Interviewer: This site on a MarR family EPS-associated transcriptional regulator mixes greasy side chains, charges and exposed backbone. How does a nanobody satisfy them together?

The target is: MSDSPAEIFHDPAPDPAHYALLKLIEANPDISQRELARQMGVSLGKANYCLKALMEKGFVKLENFRNSSNKLAYAYLLTPAGLEEKARVTLAFLRRKEREYETIKDEISRLRVEVQSLDAAREGDDLNAPCR

The starting binder is: QVQLQQSGGGLVQAGGSLRLSCAASGRFFESDAVGWFRQAPGKEREFVGGIILDFDITTYADSVRGRFTISRDDAKATVYLQMNSLKPEDTAVYYCATPGPDSNYISPNSDNIWGQGTQVTVSS

Designer: Every structure and binding change here is a computational prediction, not an observation. Numbering is sequential along each chain rather than by an antibody scheme.

Interviewer: What do the binder edits F55P, I57K and I106W do?

Designer: Predicted binding is reduced. In CDR2, Phe55 lies against target Lys52, Met55, Leu62 and Tyr76, a patch proline probably cannot cover. With no reliable pose, the cause stays uncertain.

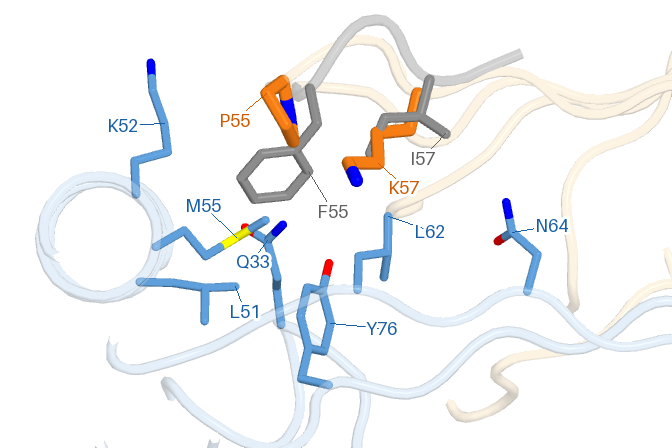
F55P and I57K near target Met55 and Leu62, with old side chains gray, new ones orange and target residues blue. Throughout, dashed lines are the polar contacts of just the one model drawn; only those that persist from model to model count as bonds in the text.

Interviewer: And D32N with I106E?

Designer: The pair is predicted to be deleterious, and cannot be placed confidently. Asp32 in CDR1 hydrogen-bonds to target Gln33, Tyr74 and Tyr76, which may prefer a carboxylate. Glu106 also brings charge to where CDR3 pairs with target Leu72.

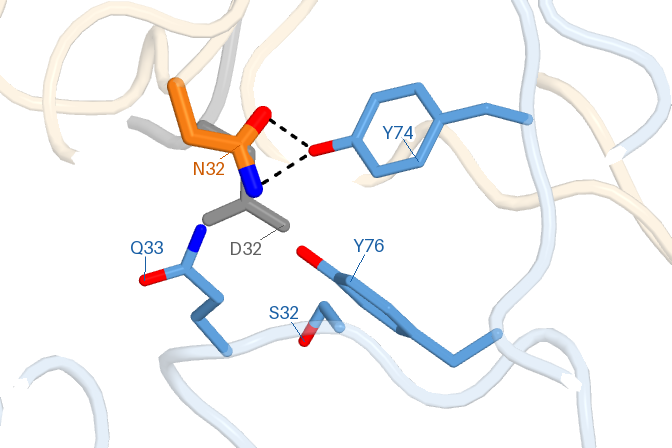
D32N beside target Gln33, Tyr74 and Tyr76.

Interviewer: What about G50L, D102S and S107I?

Designer: They are computed to be unfavorable, with no dependable structure. Removing Asp102 could ease repulsion from target Glu35, but added bulk at binder positions 50 and 107 may crowd the target loop around Leu72.

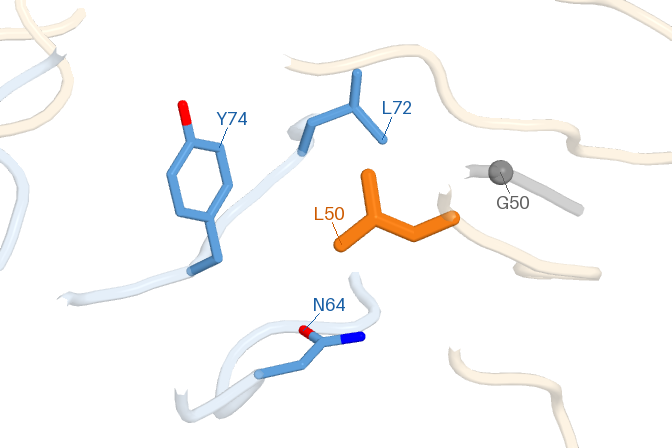
G50L near target Asn64, Leu72 and Tyr74.

Interviewer: N104D, Y105S and S107T, in CDR3?

Designer: These are expected to reduce affinity. Asn104 hydrogen-bonds to target backbone at Asp30 and Tyr74, and Tyr105 rests on target Ala73. The new pose is uncertain, but aspartate lacks the amide's donor and could repel that nearby acid.

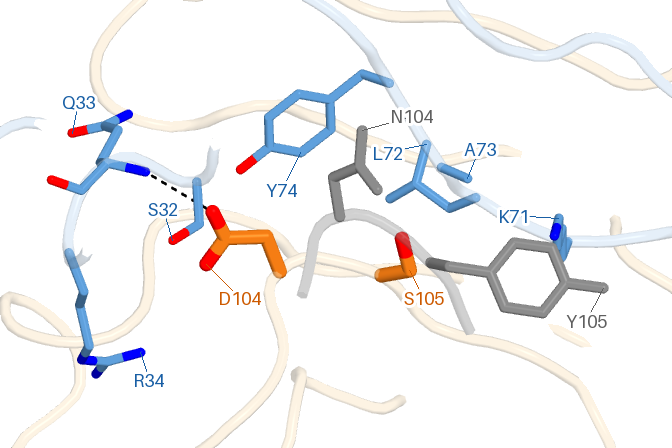
N104D and Y105S near target Ala73 and Tyr74.

Interviewer: How about S31T, V34M and T58I?

Designer: Predicted binding is essentially unchanged, so the start remains the current lead. Before and after, binder positions 31 and 58 make no lasting contact, and 34 only grazes target Leu72.

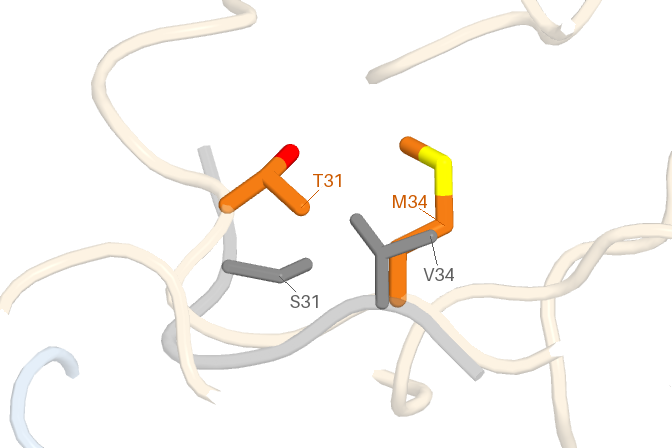
S31T and V34M, with no target residue close enough to draw.

Interviewer: And D54I with I57R, in CDR2?

Designer: Predicted binding is improved, making this the current lead. Ile54 gives up aspartate's hydrogen bond to target Asn48 and nestles against Asn48, Leu51 and Lys52, suggesting that this helix welcomes hydrocarbon. Arg57 leans on target Leu62, which isoleucine only brushed. Either edit could be responsible.

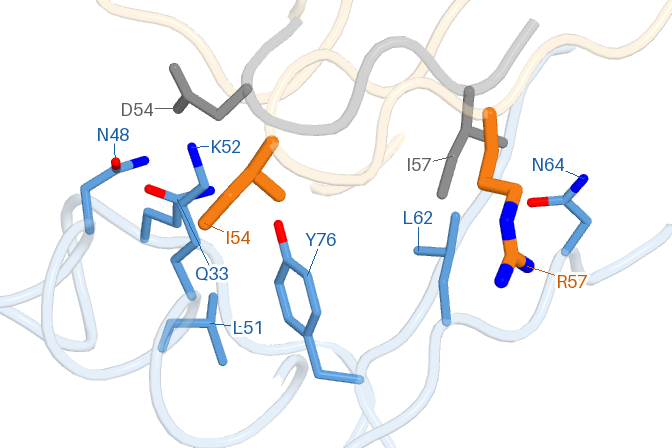
D54I and I57R near target Asn48, Leu51, Lys52 and Leu62.

Interviewer: What do V34L, G35R and F55L do?

Designer: They are predicted to be strongly deleterious, and no reliable pose emerges. Gly35 in CDR1 sits near target Leu72, perhaps without room for arginine, while Leu55 offers less surface than phenylalanine.

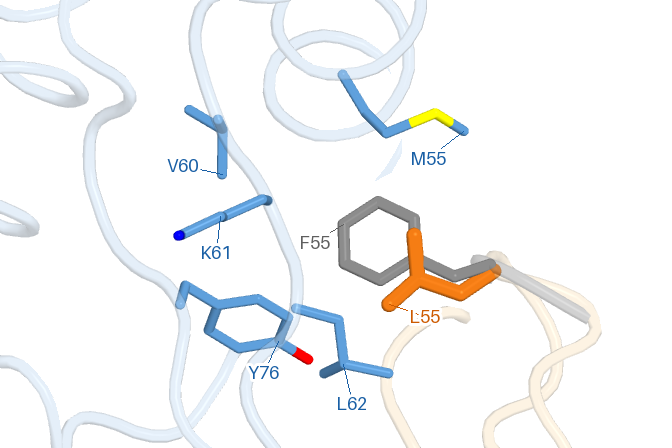
F55L laid onto the earlier pose, near target Met55, Leu62 and Tyr76.

Interviewer: G35N and S103G?

Designer: Predicted binding is sharply reduced, again without a trustworthy pose. Both original residues hardly touch the target, so contacts explain little. Position 35 may need to stay tiny, or glycine may loosen CDR3.

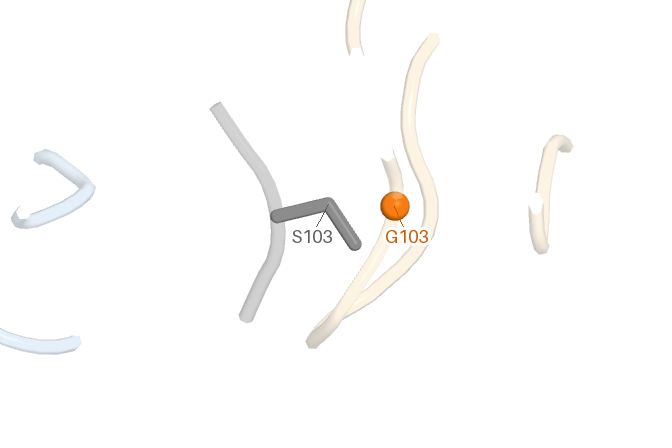
S103G laid onto the earlier pose, with no target residue close enough to draw.

Interviewer: What about D32L, D102S and N104I?

Designer: That is computed to be highly unfavorable. The variant cannot be placed with confidence, but hydrocarbon side chains cannot replace the hydrogen bonds from Asp32 to target Gln33, Tyr74 and Tyr76, or from Asn104 to target Asp30.

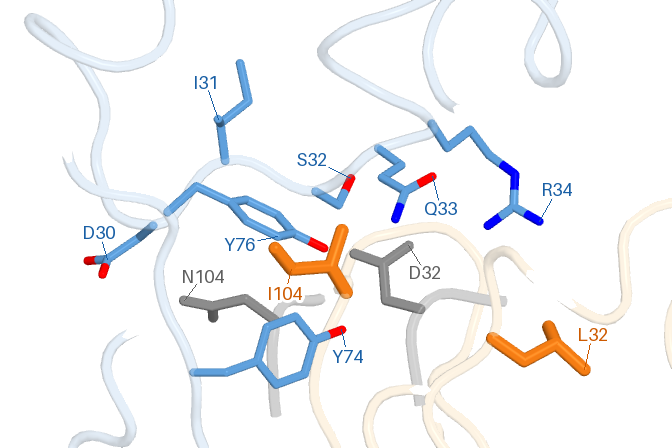
N104I and D32L laid onto the earlier pose, near target Asp30, Gln33 and Tyr74.

Interviewer: And F28L, F55W and P101E?

Designer: They are expected to enhance affinity greatly, and all carry forward. Trp55 keeps contact with target Met55 and trades Lys61, Leu62 and Tyr76 for Glu56. In CDR3, where proline made little contact, Glu101 forms a salt bridge with target Arg38. Position 28 stays unengaged, but neighboring Phe29 now meets target Gly45 and Asn48. Charge pairing and new packing may both contribute.

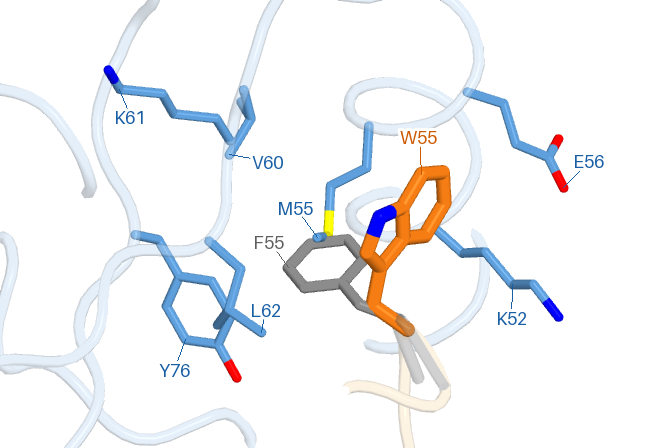
F55W near target Met55, Glu56 and Leu62.

Interviewer: How about E30Q, S31H and Y105V?

Designer: This variant is predicted to be beneficial and becomes the current lead. The edited residues hardly explain why: Gln30 keeps the same contacts, His31 skims target Arg34, and Val105 has less contact with target Ala73. The gain may be indirect, as binder Asp32 now forms a salt bridge with target Arg34 and Ile106 settles against target Leu72.

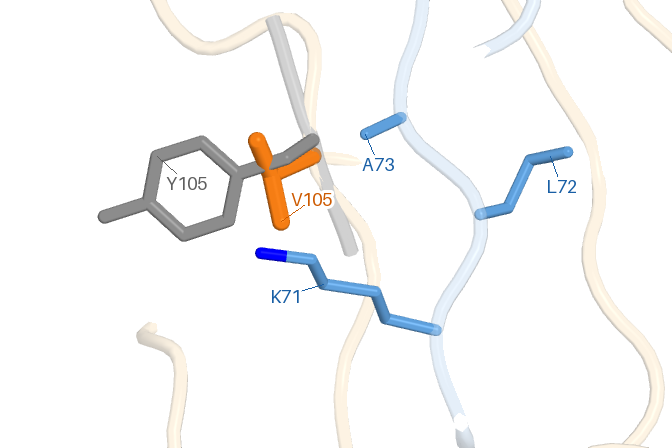
Y105V near target Lys71, Leu72 and Ala73.

Interviewer: I54Y with W55M?

Designer: Predicted binding is greatly reduced. Tyr54 exchanges target Leu51 and Met55 for the polar Gln33 and Asn48, and the new methionine reaches target Leu62 instead of Glu56. Together they probably fit the helix less snugly.

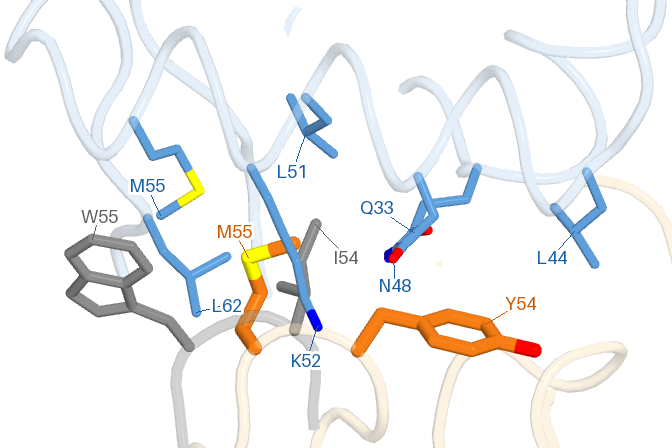
I54Y and W55M near target Asn48, Leu51 and Met55.

Interviewer: What do F29I, T59A and I106Q do?

Designer: They are computed to be very unfavorable, and the pose shifts. Ile29 loses the ring's packing against target Leu44, Gly45 and Asn48. Gln106 loses the backbone pairing with target Leu72, and framework Arg45 and Phe47 lose their hydrogen bonds to target Asn70. Several anchors seem to slip together.

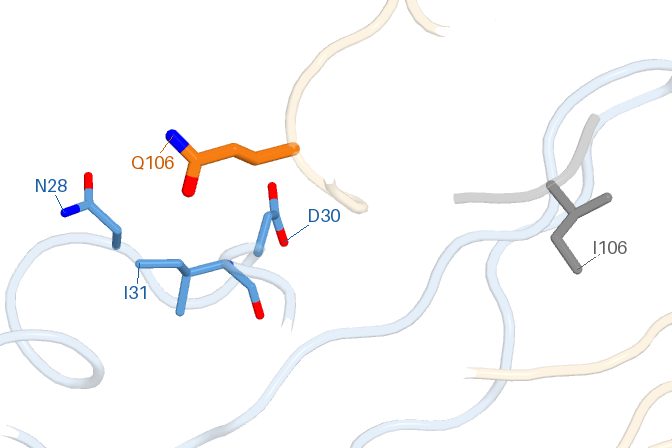
I106Q near target Asp30, with the old binder laid onto the new pose.

Interviewer: And F29L, A33P and W55F?

Designer: These are expected to reduce affinity substantially. Leu29 has no steady contact, while Pro33 still meets target Tyr74. Phe55 touches a broad patch including target Leu51, Leu62 and Tyr76, but binder Ile54 leaves target Leu51 and Met55. Lost packing at 29 and 54 may matter.

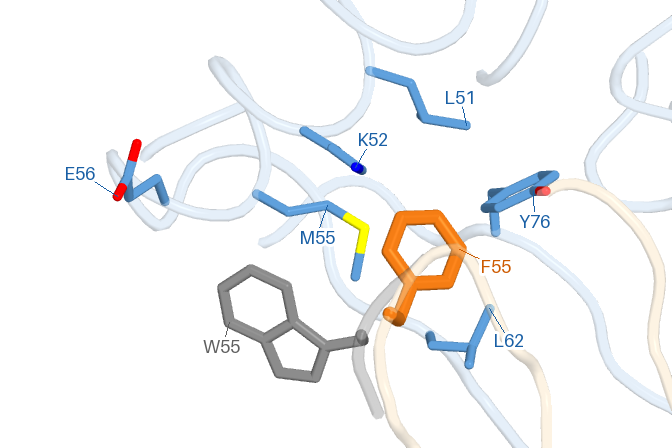
W55F near target Leu51, Met55 and Tyr76.

Interviewer: What about Q30E, A33L and I54N?

Designer: The set is predicted to be severely deleterious. Glu30 keeps its contacts, and Leu33 adds target Leu72. Asn54 swaps packing on the helix for hydrogen bonds to target Gln33 and Asn48, plausibly a poor trade because water already satisfies such groups.

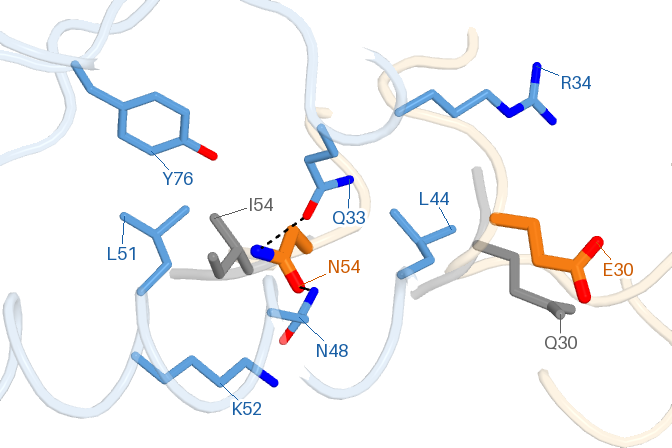
I54N and Q30E near target Gln33, Arg34 and Asn48.

Interviewer: F29L, A33R and I52L?

Designer: Predicted binding is much reduced. Leu29 only grazes target Leu44 and Asn48, Arg33 moves from target Tyr74 to Leu72, and Leu52 in CDR2 keeps target Tyr74 but loses Leu62 and Leu72. Shape seems to matter as well as greasiness.

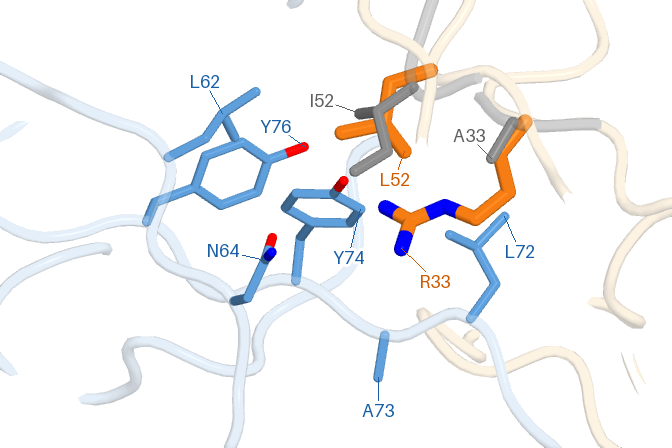
I52L and A33R near target Leu62, Leu72 and Tyr74.

Interviewer: Which design comes out best overall?

Designer: The one carrying F28L, E30Q, S31H, D54I, F55W, I57R, P101E and Y105V. Its predicted binding is greatly improved over the start, and its interface is modelled with confidence.

Its sequence is: QVQLQQSGGGLVQAGGSLRLSCAASGRLFQHDAVGWFRQAPGKEREFVGGIILIWDRTTYADSVRGRFTISRDDAKATVYLQMNSLKPEDTAVYYCATPGEDSNVISPNSDNIWGQGTQVTVSS

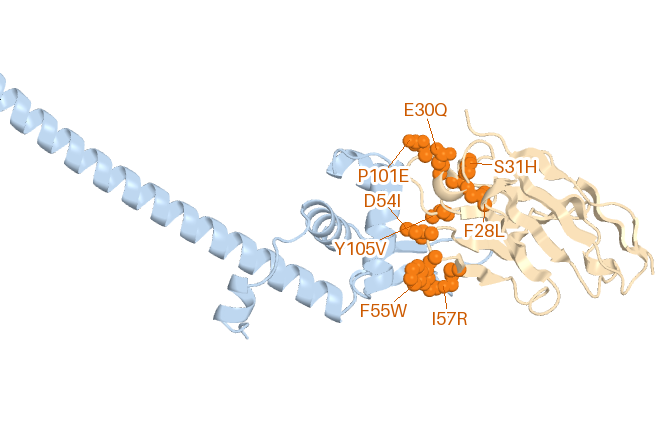
The final complex, with the target pale blue, the binder pale orange and side chains that differ from the start as orange spheres.

Interviewer: So what does this target want from a binder?

Designer: The edits come in groups, so each preference is an inference. The predictions favor aromatic Phe29 and Trp55 with branched Ile54 along the target helix from Leu44 to Glu56. Small Ala33, Ile52 and the long Arg57 cover target Leu62, Leu72 and Tyr74 between them. Asn104 and Ile106 pair with target backbone at Tyr74 and Leu72, while framework Arg45 and Phe47 hold target Asn70. Binder acids meet the target's arginines: Asp32 at Arg34 and, in the final model, Asp102 rather than Glu101 at Arg38.

The predictions disfavor variants that enlarge binder Gly35 or Ala33, shrink the rings at 29 or 55, put a polar group at 54, or replace Asp32, Asn104 or Ile106.